# Side-chain changes in a minibinder against R-phenyllactate dehydratase activator

The target is the bacterial R-phenyllactate dehydratase activator.

Target sequence: MLVVGIDVGSTSAKAVLFDGRIKVYAIRPTGWSPREAGAEVLAEILDKAGLSRREVAYIVGTGYGRVALNFIDQAVTEITCQARGINYLTGKAGTIIDIGGQDTKVITVNEQGKVVDFVMNDKCAAGTGRFLEVMATAMGMDVDELGSLPKNVNPVNISSMCTVFAESEVISLLAGGVAREEIVAGLHRAVARRVKSMLKNTAPATVVFTGGGAKNEGLRRALAAELGVEVMVPAEPQITGALGAAIIAWEGNGGAVAHN

Starting minibinder sequence: DDDDDDDDDDDDSEDEEFEYAYFNYLKALQNLLDAYGDEPSERVRELYRRGRYKLYLENDIEEAIKLFKEAYELIIEELKKKR

Co-folded model of the target and the binder:
Amino acid sequence: MLVVGIDVGSTSAKAVLFDGRIKVYAIRPTGWSPREAGAEVLAEILDKAGLSRREVAYIVGTGYGRVALNFIDQAVTEITCQARGINYLTGKAGTIIDIGGQDTKVITVNEQGKVVDFVMNDKCAAGTGRFLEVMATAMGMDVDELGSLPKNVNPVNISSMCTVFAESEVISLLAGGVAREEIVAGLHRAVARRVKSMLKNTAPATVVFTGGGAKNEGLRRALAAELGVEVMVPAEPQITGALGAAIIAWEGNGGAVAHN
Amino acid sequence: DDDDDDDDDDDDSEDEEFEYAYFNYLKALQNLLDAYGDEPSERVRELYRRGRYKLYLENDIEEAIKLFKEAYELIIEELKKKR
Repeated sequence: MLVVGIDVGSTSAKAVLFDGRIKVYAIRPTGWSPREAGAEVLAEILDKAGLSRREVAYIVGTGYGRVALNFIDQAVTEITCQARGINYLTGKAGTIIDIGGQDTKVITVNEQGKVVDFVMNDKCAAGTGRFLEVMATAMGMDVDELGSLPKNVNPVNISSMCTVFAESEVISLLAGGVAREEIVAGLHRAVARRVKSMLKNTAPATVVFTGGGAKNEGLRRALAAELGVEVMVPAEPQITGALGAAIIAWEGNGGAVAHN
Repeated sequence: DDDDDDDDDDDDSEDEEFEYAYFNYLKALQNLLDAYGDEPSERVRELYRRGRYKLYLENDIEEAIKLFKEAYELIIEELKKKR
């Protein structure tokens, strides 16, 4: 039996082909049409696997774009899918921090992968990948360069959390001769402090960092420092929602999961 | 030549209208919140938070769209008053 999970987020569409384990996956930009992105990422994983659509028994869709996916068998919320995907990868209760392009989510899960609490950012883009992307552009950097920050850099204080005012603050700091590395460290700390406030100062036991933001090692280090705990990143932090969707499809159709 | 029009499932037309409303209001609202930081009122933020709660946790898409539309309209009015 072969199943698919599809996660159409605001910036990327992801798909996982699953038969009790991850067979293949793909990640594509969402672009202007969530429906097209979902169809294209499905076609891509089928091509990678050398399969036709008829060989897929069931498709679960998730993400904000799931409503556009007229070819799926079931829609499930991304919170449920994230929790299930991380439970498959870790087998542990804990806290999931998902920093995406448009949203940051903090999800508390029990040992069975069930959601027991959920919080998301309710202010501007601060604490998201979009915030860091805009700041990187203001500094003449690629967003990918932010994660290569050297250790032992003293973060400068960034007081503004709204994108417009933070951008002006960053430009002022650059003009004042502050090194870009100190500004980047400050931005990472500002995001990490925002995430910590979403936890309402509760100390988490186990933390898993997901989403596109999890590709940024500097941000992972800032989170670990601010929270006072180790922060784990899955090998493919962007596909965990699609993985959860695939596992739900698998279990709903009589499949058993080897890790749980 | 009526076979194309008469055989079309209303699902495709309804899906496109729903997709348009859903993504346009949500996307526009997110862009305005990103651009204007702390200027939007707590009421705008409450509507946005409730809409995302309906979307991400309760799977209530219709209510989410309604809340996003209300938040969008309110932030536009608030920004006009400040200008």

All structures and changes in binding described here come from computation, not from measurement.

## E19I

Replacing Glu19 in the binder's first helix with isoleucine leaves predicted binding about the same. The starting design cannot be placed reliably on the target. In the mutant, Ile19 rests against the target's Ala68, a reasonable nonpolar pairing that brings no clear gain by itself. The starting design remains the template.

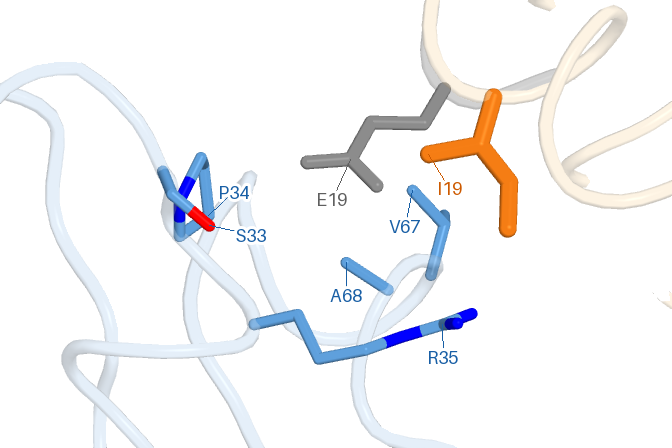
E19I near the target's Pro34, Val67 and Ala68, with the old side chain in gray, the new one in orange and target residues in blue. These views use one predicted model apiece and draw its polar contacts as dashes; the text counts only contacts that most of the models share.

## L26S and L57I

This mutant, with one change in each of the first two helices, is predicted to bind worse. Serine removes most of a nonpolar side chain, and isoleucine moves a branch closer to the backbone. Neither template nor mutant has a dependable placement, so contacts cannot explain the result. Both leucines stay.

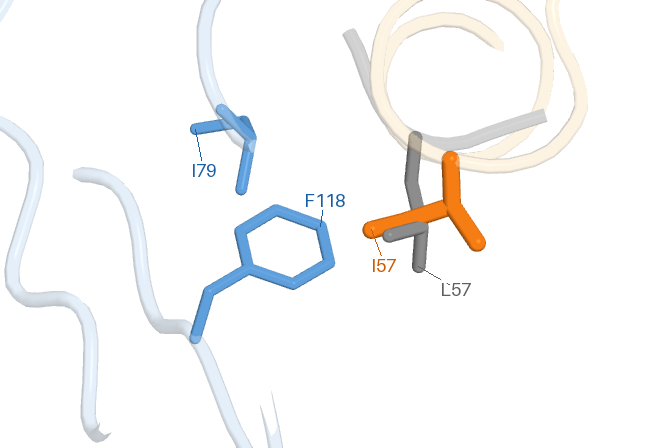
L57I beside the target's Ile79 and Phe118.

## F23Y and L33E

Together, F23Y and L33E are expected to hurt. Both make the first helix more polar, one by adding a hydroxyl and the other a charge. The binder's position is still uncertain, and the loss cannot be traced to either change. The template is unchanged.

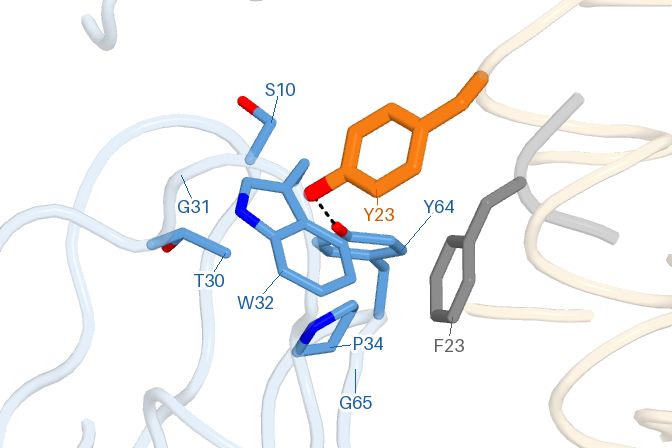
F23Y near the target's Thr30, Pro34 and Tyr64.

## E19I and R45H

Combining E19I with R45H in the second helix is predicted to strengthen binding. The binder now takes up a defined position, with Ile19 against the target's Ala68 and His45 against its Lys123. Since E19I alone makes little difference, R45H appears to be decisive, at least when Ile19 is present. A mostly neutral histidine plausibly sits beside lysine more comfortably than a positive arginine does. This mutant becomes the template.

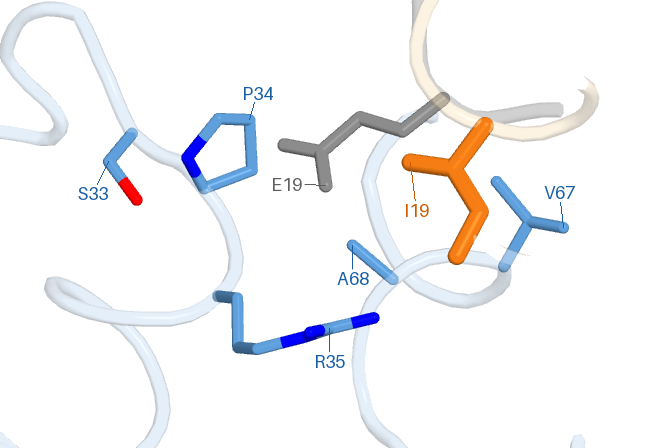
E19I with the target's Pro34, Arg35, Val67 and Ala68.

## E16Q and Y53W

With E16Q and Y53W, the design is less likely to bind, by the model. In the template, Glu16 forms a salt bridge with the target's Arg35, and Tyr53 lies against the target's Phe118 and Met120. The mutant can no longer be placed reliably. Losing the charge or enlarging the ring could each be responsible, and neither change is kept.

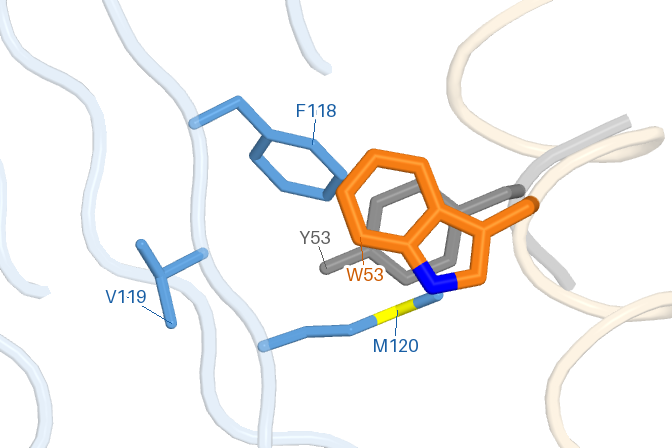
Y53W beside the target's Phe118, Val119 and Met120.

## D38E

Lengthening Asp38, in the loop between the first two helices, is predicted to weaken binding. The aspartate only grazes the target's Lys123, yet with glutamate the whole placement becomes uncertain. So light a contact does not explain this. The charge is conserved, so side-chain length or loop shape may be what matters. Asp38 is retained.

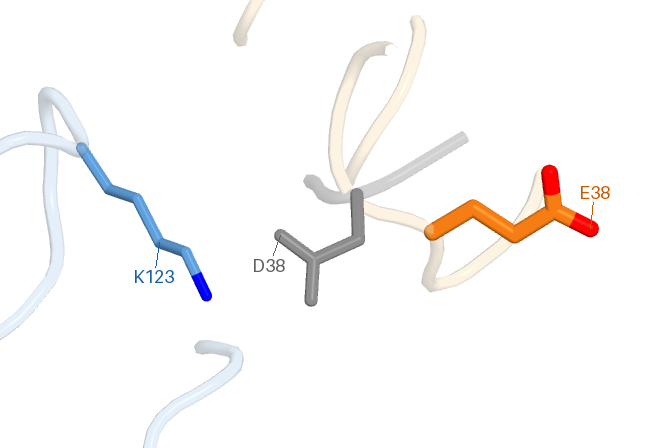
D38E near the target's Lys123.

## Y56M

Y56M, in the second helix, is predicted to be tolerated, with no clear gain. Tyr56 hydrogen-bonds to the target's Asp103 and lies against that residue, Lys105, Phe118 and Met120. Methionine gives up Asp103, keeps the others and reaches Glu78 and Ile79, while the backbone hydrogen bond to the target's Thr77 persists. The new packing may offset the lost polar bond. The template keeps tyrosine.

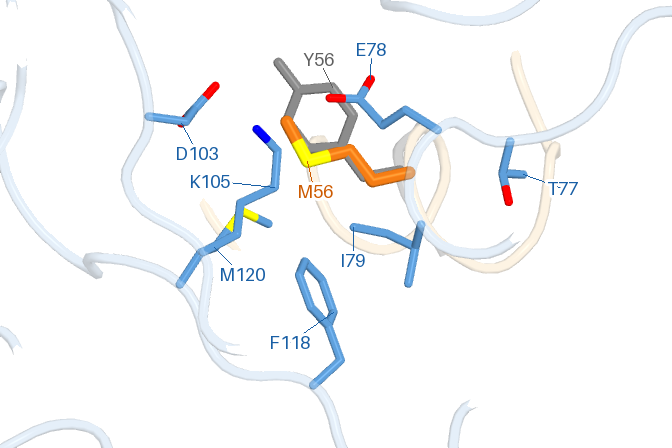
Y56M among the target's Glu78, Ile79, Asp103, Lys105, Phe118 and Met120.

## D38E and Y56L

The mutant carrying D38E and Y56L is predicted to bind worse. Glu38 finds no lasting partner. Leu56 contacts the target's Tyr64, Glu78 and Met120 and keeps the backbone bond to Thr77, but lacks the bond to Asp103.

The first helix also shifts its contacts. The binder's Phe23 leaves the target's Val67 and Ala68 and meets Thr30, and the binder's Tyr22 loses its hydrogen bond to the backbone of the target's Tyr64. Because D38E is unfavorable alone, this result says little against leucine. The pair is not carried forward.

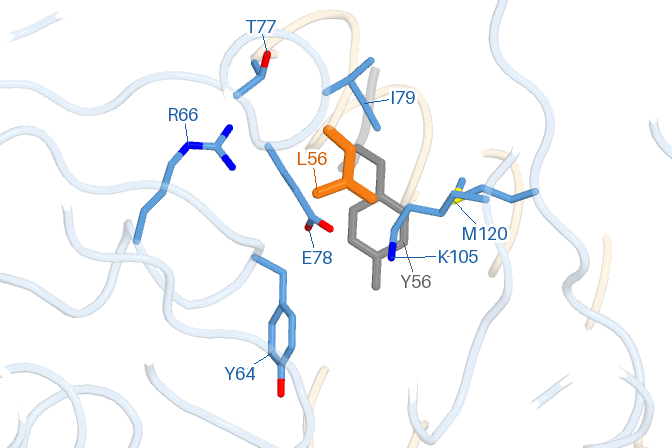
Y56L with the target's Tyr64, Thr77, Glu78 and Met120.

## N59F and I61L

N59F and I61L together are predicted to be damaging. Asn59, in the loop after the second helix, hydrogen-bonds to the target's Arg66 and touches Thr77. Ile61, in the third helix, meets the target's Val67. The mutant's position on the target is unresolved. Phenylalanine cannot make the asparagine's hydrogen bond, but the reshaped side chain at 61 may also contribute. The template stands.

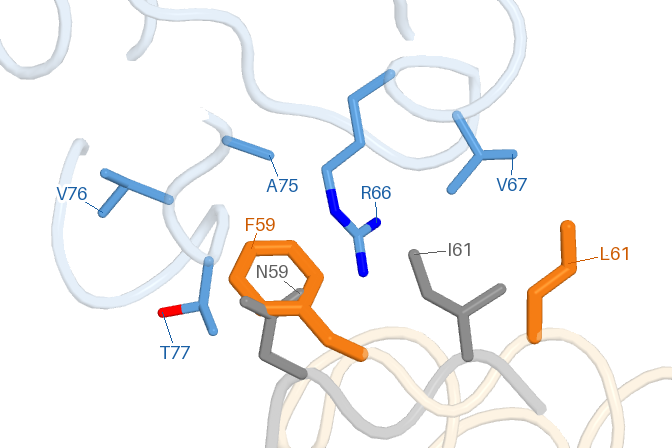
N59F and I61L near the target's Arg66, Val67 and Thr77.

## F23W and Y56L

Pairing F23W with Y56L is predicted to be advantageous. Like the phenylalanine it replaces, Trp23 covers the target's Pro34, Tyr64 and Gly65, but it exchanges Val67 and Ala68 for Thr30. Leu56 trades the target's Asp103, Lys105 and Phe118 for Tyr64, Glu78 and Ile79, keeping Met120 and the backbone bond to Thr77.

Elsewhere, the binder's Lys27 and Gln30 gain hydrogen bonds to the target's Ser10, and the binder's Arg52 meets the target's Tyr64. The broad indole and compact leucine may together seat the helices better, although neither is tested alone. Both enter the template.

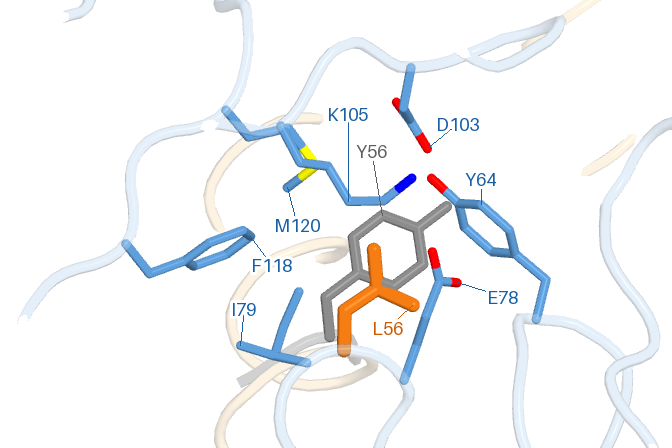
Y56L among the target's Tyr64, Glu78, Ile79, Asp103, Phe118 and Met120.

## Q30S and L57Q

These two changes are expected to hurt binding. Gln30 hydrogen-bonds to the target's Ser10 and rests against Gln102, whereas the shorter serine bonds only to Gln102. Leu57 touches the target's Ile79 and Phe118, and glutamine retains only Phe118. Reduced reach at 30 and a polar amide on a nonpolar patch are both plausible costs. Neither change is adopted.

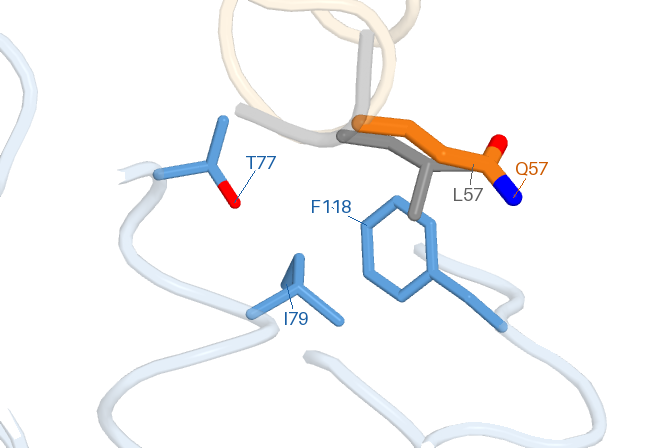
L57Q beside the target's Thr77, Ile79 and Phe118.

## W23D

By the model, W23D makes the design less likely to bind. Aspartate forms a hydrogen bond to the target's Tyr64 but gives up the indole's packing over Thr30, Pro34, Tyr64 and Gly65. The binder's Lys27 and Gln30 also lose their bonds to the target's Ser10. A small charged group seems a poor replacement for a broad ring that may also hold its neighbors in position. Trp23 stays.

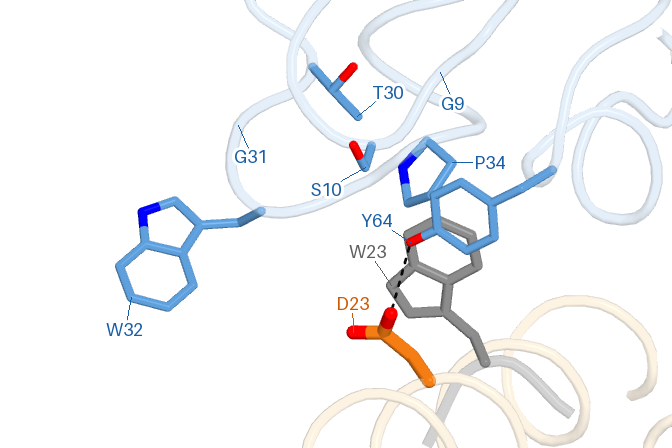
W23D near the target's Ser10, Thr30, Pro34 and Tyr64.

## Y22K

Y22K is predicted to weaken binding sharply. Tyr22 lays its ring against the target's Tyr64 and Val67 and hydrogen-bonds to the Tyr64 backbone. With lysine, the binder has no reliable placement. A flexible, charged chain probably cannot reproduce this combination of flat packing and a precisely held hydroxyl. The template keeps Tyr22.

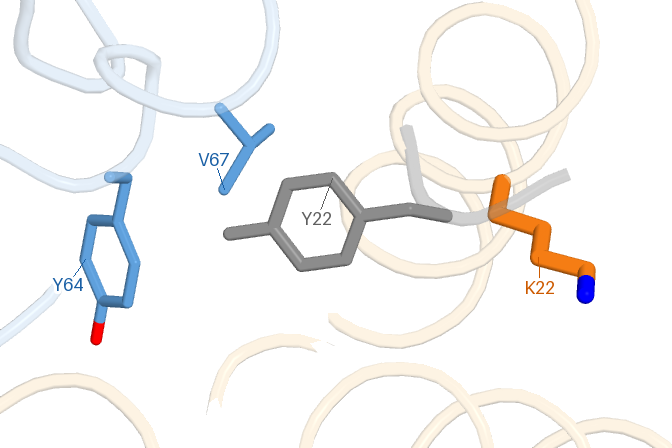
Y22K beside the target's Tyr64 and Val67.

## H45Q and L57I

The H45Q and L57I mutant is predicted to bind worse. His45 brushes the target's Asp122, Lys123 and Cys124, and glutamine keeps faint contact with the first two. Ile57 meets the target's Ile79 and Phe118 just as leucine does. These small differences do not explain the loss. Isoleucine is less suited to a helix than leucine, but its effect is not isolated here. Both changes are dropped.

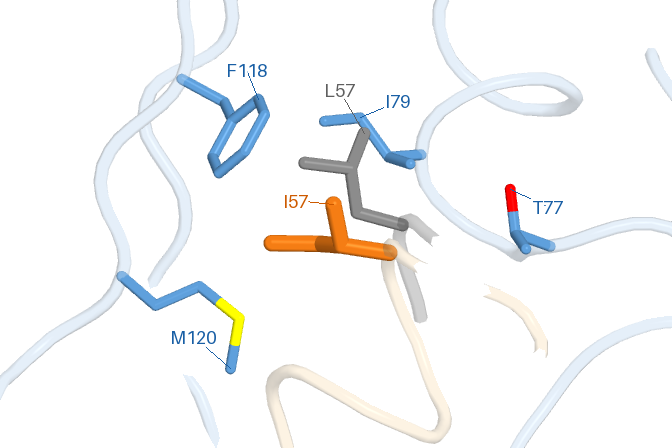
L57I with the target's Thr77, Ile79, Phe118 and Met120.

## L55A

Shortening Leu55 to alanine is predicted to strengthen binding greatly. Either residue touches the target's Tyr64 and makes a backbone hydrogen bond to its Arg66. The neighboring binder residue, Leu56, even loses its backbone bond to the target's Thr77, so the contacts alone do not account for the gain. One possibility is that leucine crowds Tyr64, while the small, helix-favoring alanine permits a closer fit. This mutant is the new template.

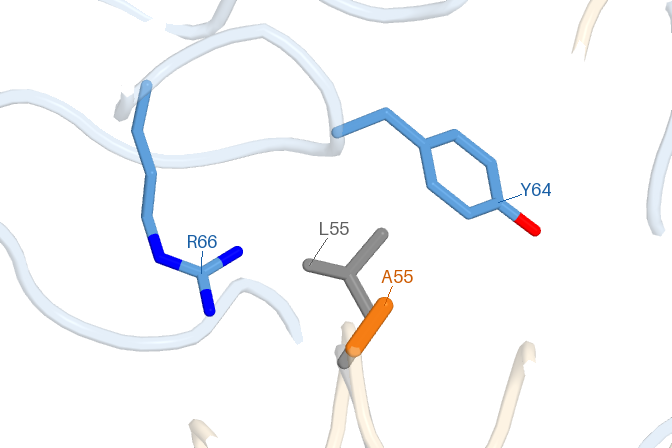
L55A next to the target's Tyr64 and Arg66.

## D38E and E42D

Making both D38E and E42D is predicted to be very damaging. In this template, Asp38 sits against the target's Cys162, and Glu42 forms a salt bridge with its Lys123. Neither replacement holds a lasting contact. Farther away, the binder's Gln30 and Tyr53 lose hydrogen bonds to the target's Ser10 and the backbone of its Met120, respectively.

Both charges are preserved, which points to geometry: aspartate at 42 may be too short to reach the lysine. D38E is already unfavorable alone in an earlier template, so the share due to E42D is unknown. The template is unchanged.

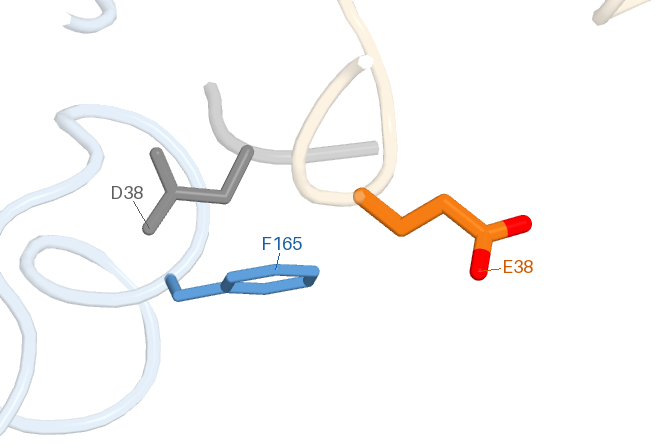
D38E near the target's Phe165, with the old binder laid onto the new pose.

## D4A, G37P, R52A and N59D

This fourfold mutant is predicted to bind better. Position 4 has no persistent target contact before or after. In the first connecting loop, Gly37 grazes the target's Cys124, while proline grazes Thr163 and may stiffen the turn. Asp59 turns the asparagine's hydrogen bond with the target's Arg66 into a salt bridge and still touches Thr77.

R52A gives up a salt bridge to the target's Asp103, hydrogen bonds to Asn121 and contact with Tyr64, keeping only Met120. The binder's Tyr48 now bonds to Asp103, perhaps compensating, and its His45 settles against the target's Asp122. No single change can be credited, and all four are carried forward.

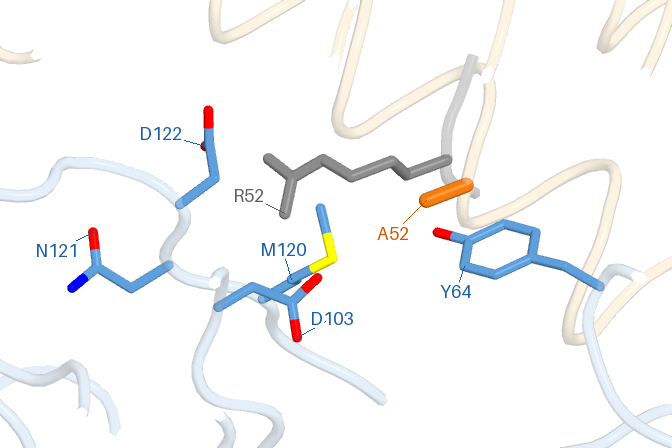
R52A among the target's Tyr64, Asp103, Met120, Asn121 and Asp122.

## The resulting design

The last mutant is the best overall. It is predicted to bind far better than the starting design, and its interface is modelled with confidence. It carries D4A, E19I, F23W, G37P, R45H, R52A, L55A, Y56L and N59D.

Final sequence: DDDADDDDDDDDSEDEEFIYAYWNYLKALQNLLDAYPDEPSERVHELYRRGAYKALLEDDIEEAIKLFKEAYELIIEELKKKR

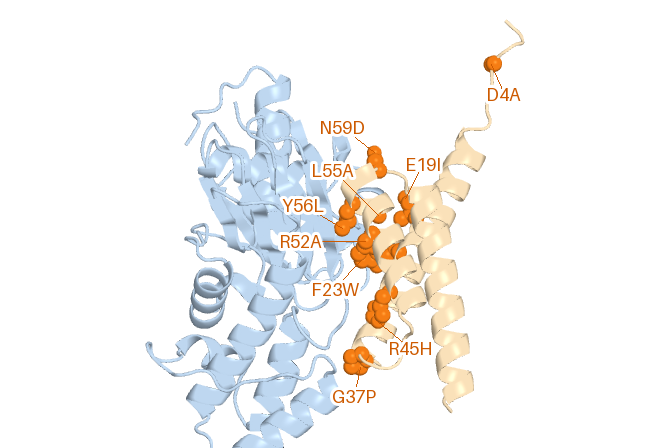
The final complex, with the target in pale blue, the binder in pale orange and side chains that differ from the start as orange spheres.

## What the target asks of a binder

The predictions favor a largely nonpolar center around the target's Tyr64. The binder's Tyr22, Trp23, Leu26, Ala55 and Leu56 all meet this residue. Single changes give the firmest guidance: a tyrosine at 22, a broad aromatic at 23 and a small side chain at 55. Position 56 accepts nonaromatic, nonpolar side chains, and in the final model its backbone bonds to those of the target's Glu78 and Ile79.

Further packing comes from the binder's Ile19 and Ile61 at the target's Val67, and from its Ala52, Tyr53 and Leu57 across the target's Met120, Phe118 and Ile79. Histidine is preferred to arginine at 45, beside the target's Lys123.

Around this center, the favored design matches charges. The binder's Glu16, Asp34, Glu42 and Asp59 pair with the target's Arg35, Arg130, Lys123 and Arg66, respectively, and its Arg49 pairs with Asp122. The binder's Lys27 and Gln30 hydrogen-bond to the target's Ser10, and its Tyr48 to Asp103. The binder's short Asp38 bonds to the backbone of the target's Thr163 and Val164. Most of these polar partners are not tested individually.

The predictions argue against lysine at 22, aspartate at 23, leucine's bulk at 55 and glutamate at 38. They also warn against judging a change by its charge or contacts alone, since a replacement of the same charge can hurt predicted binding and a smaller side chain can help it.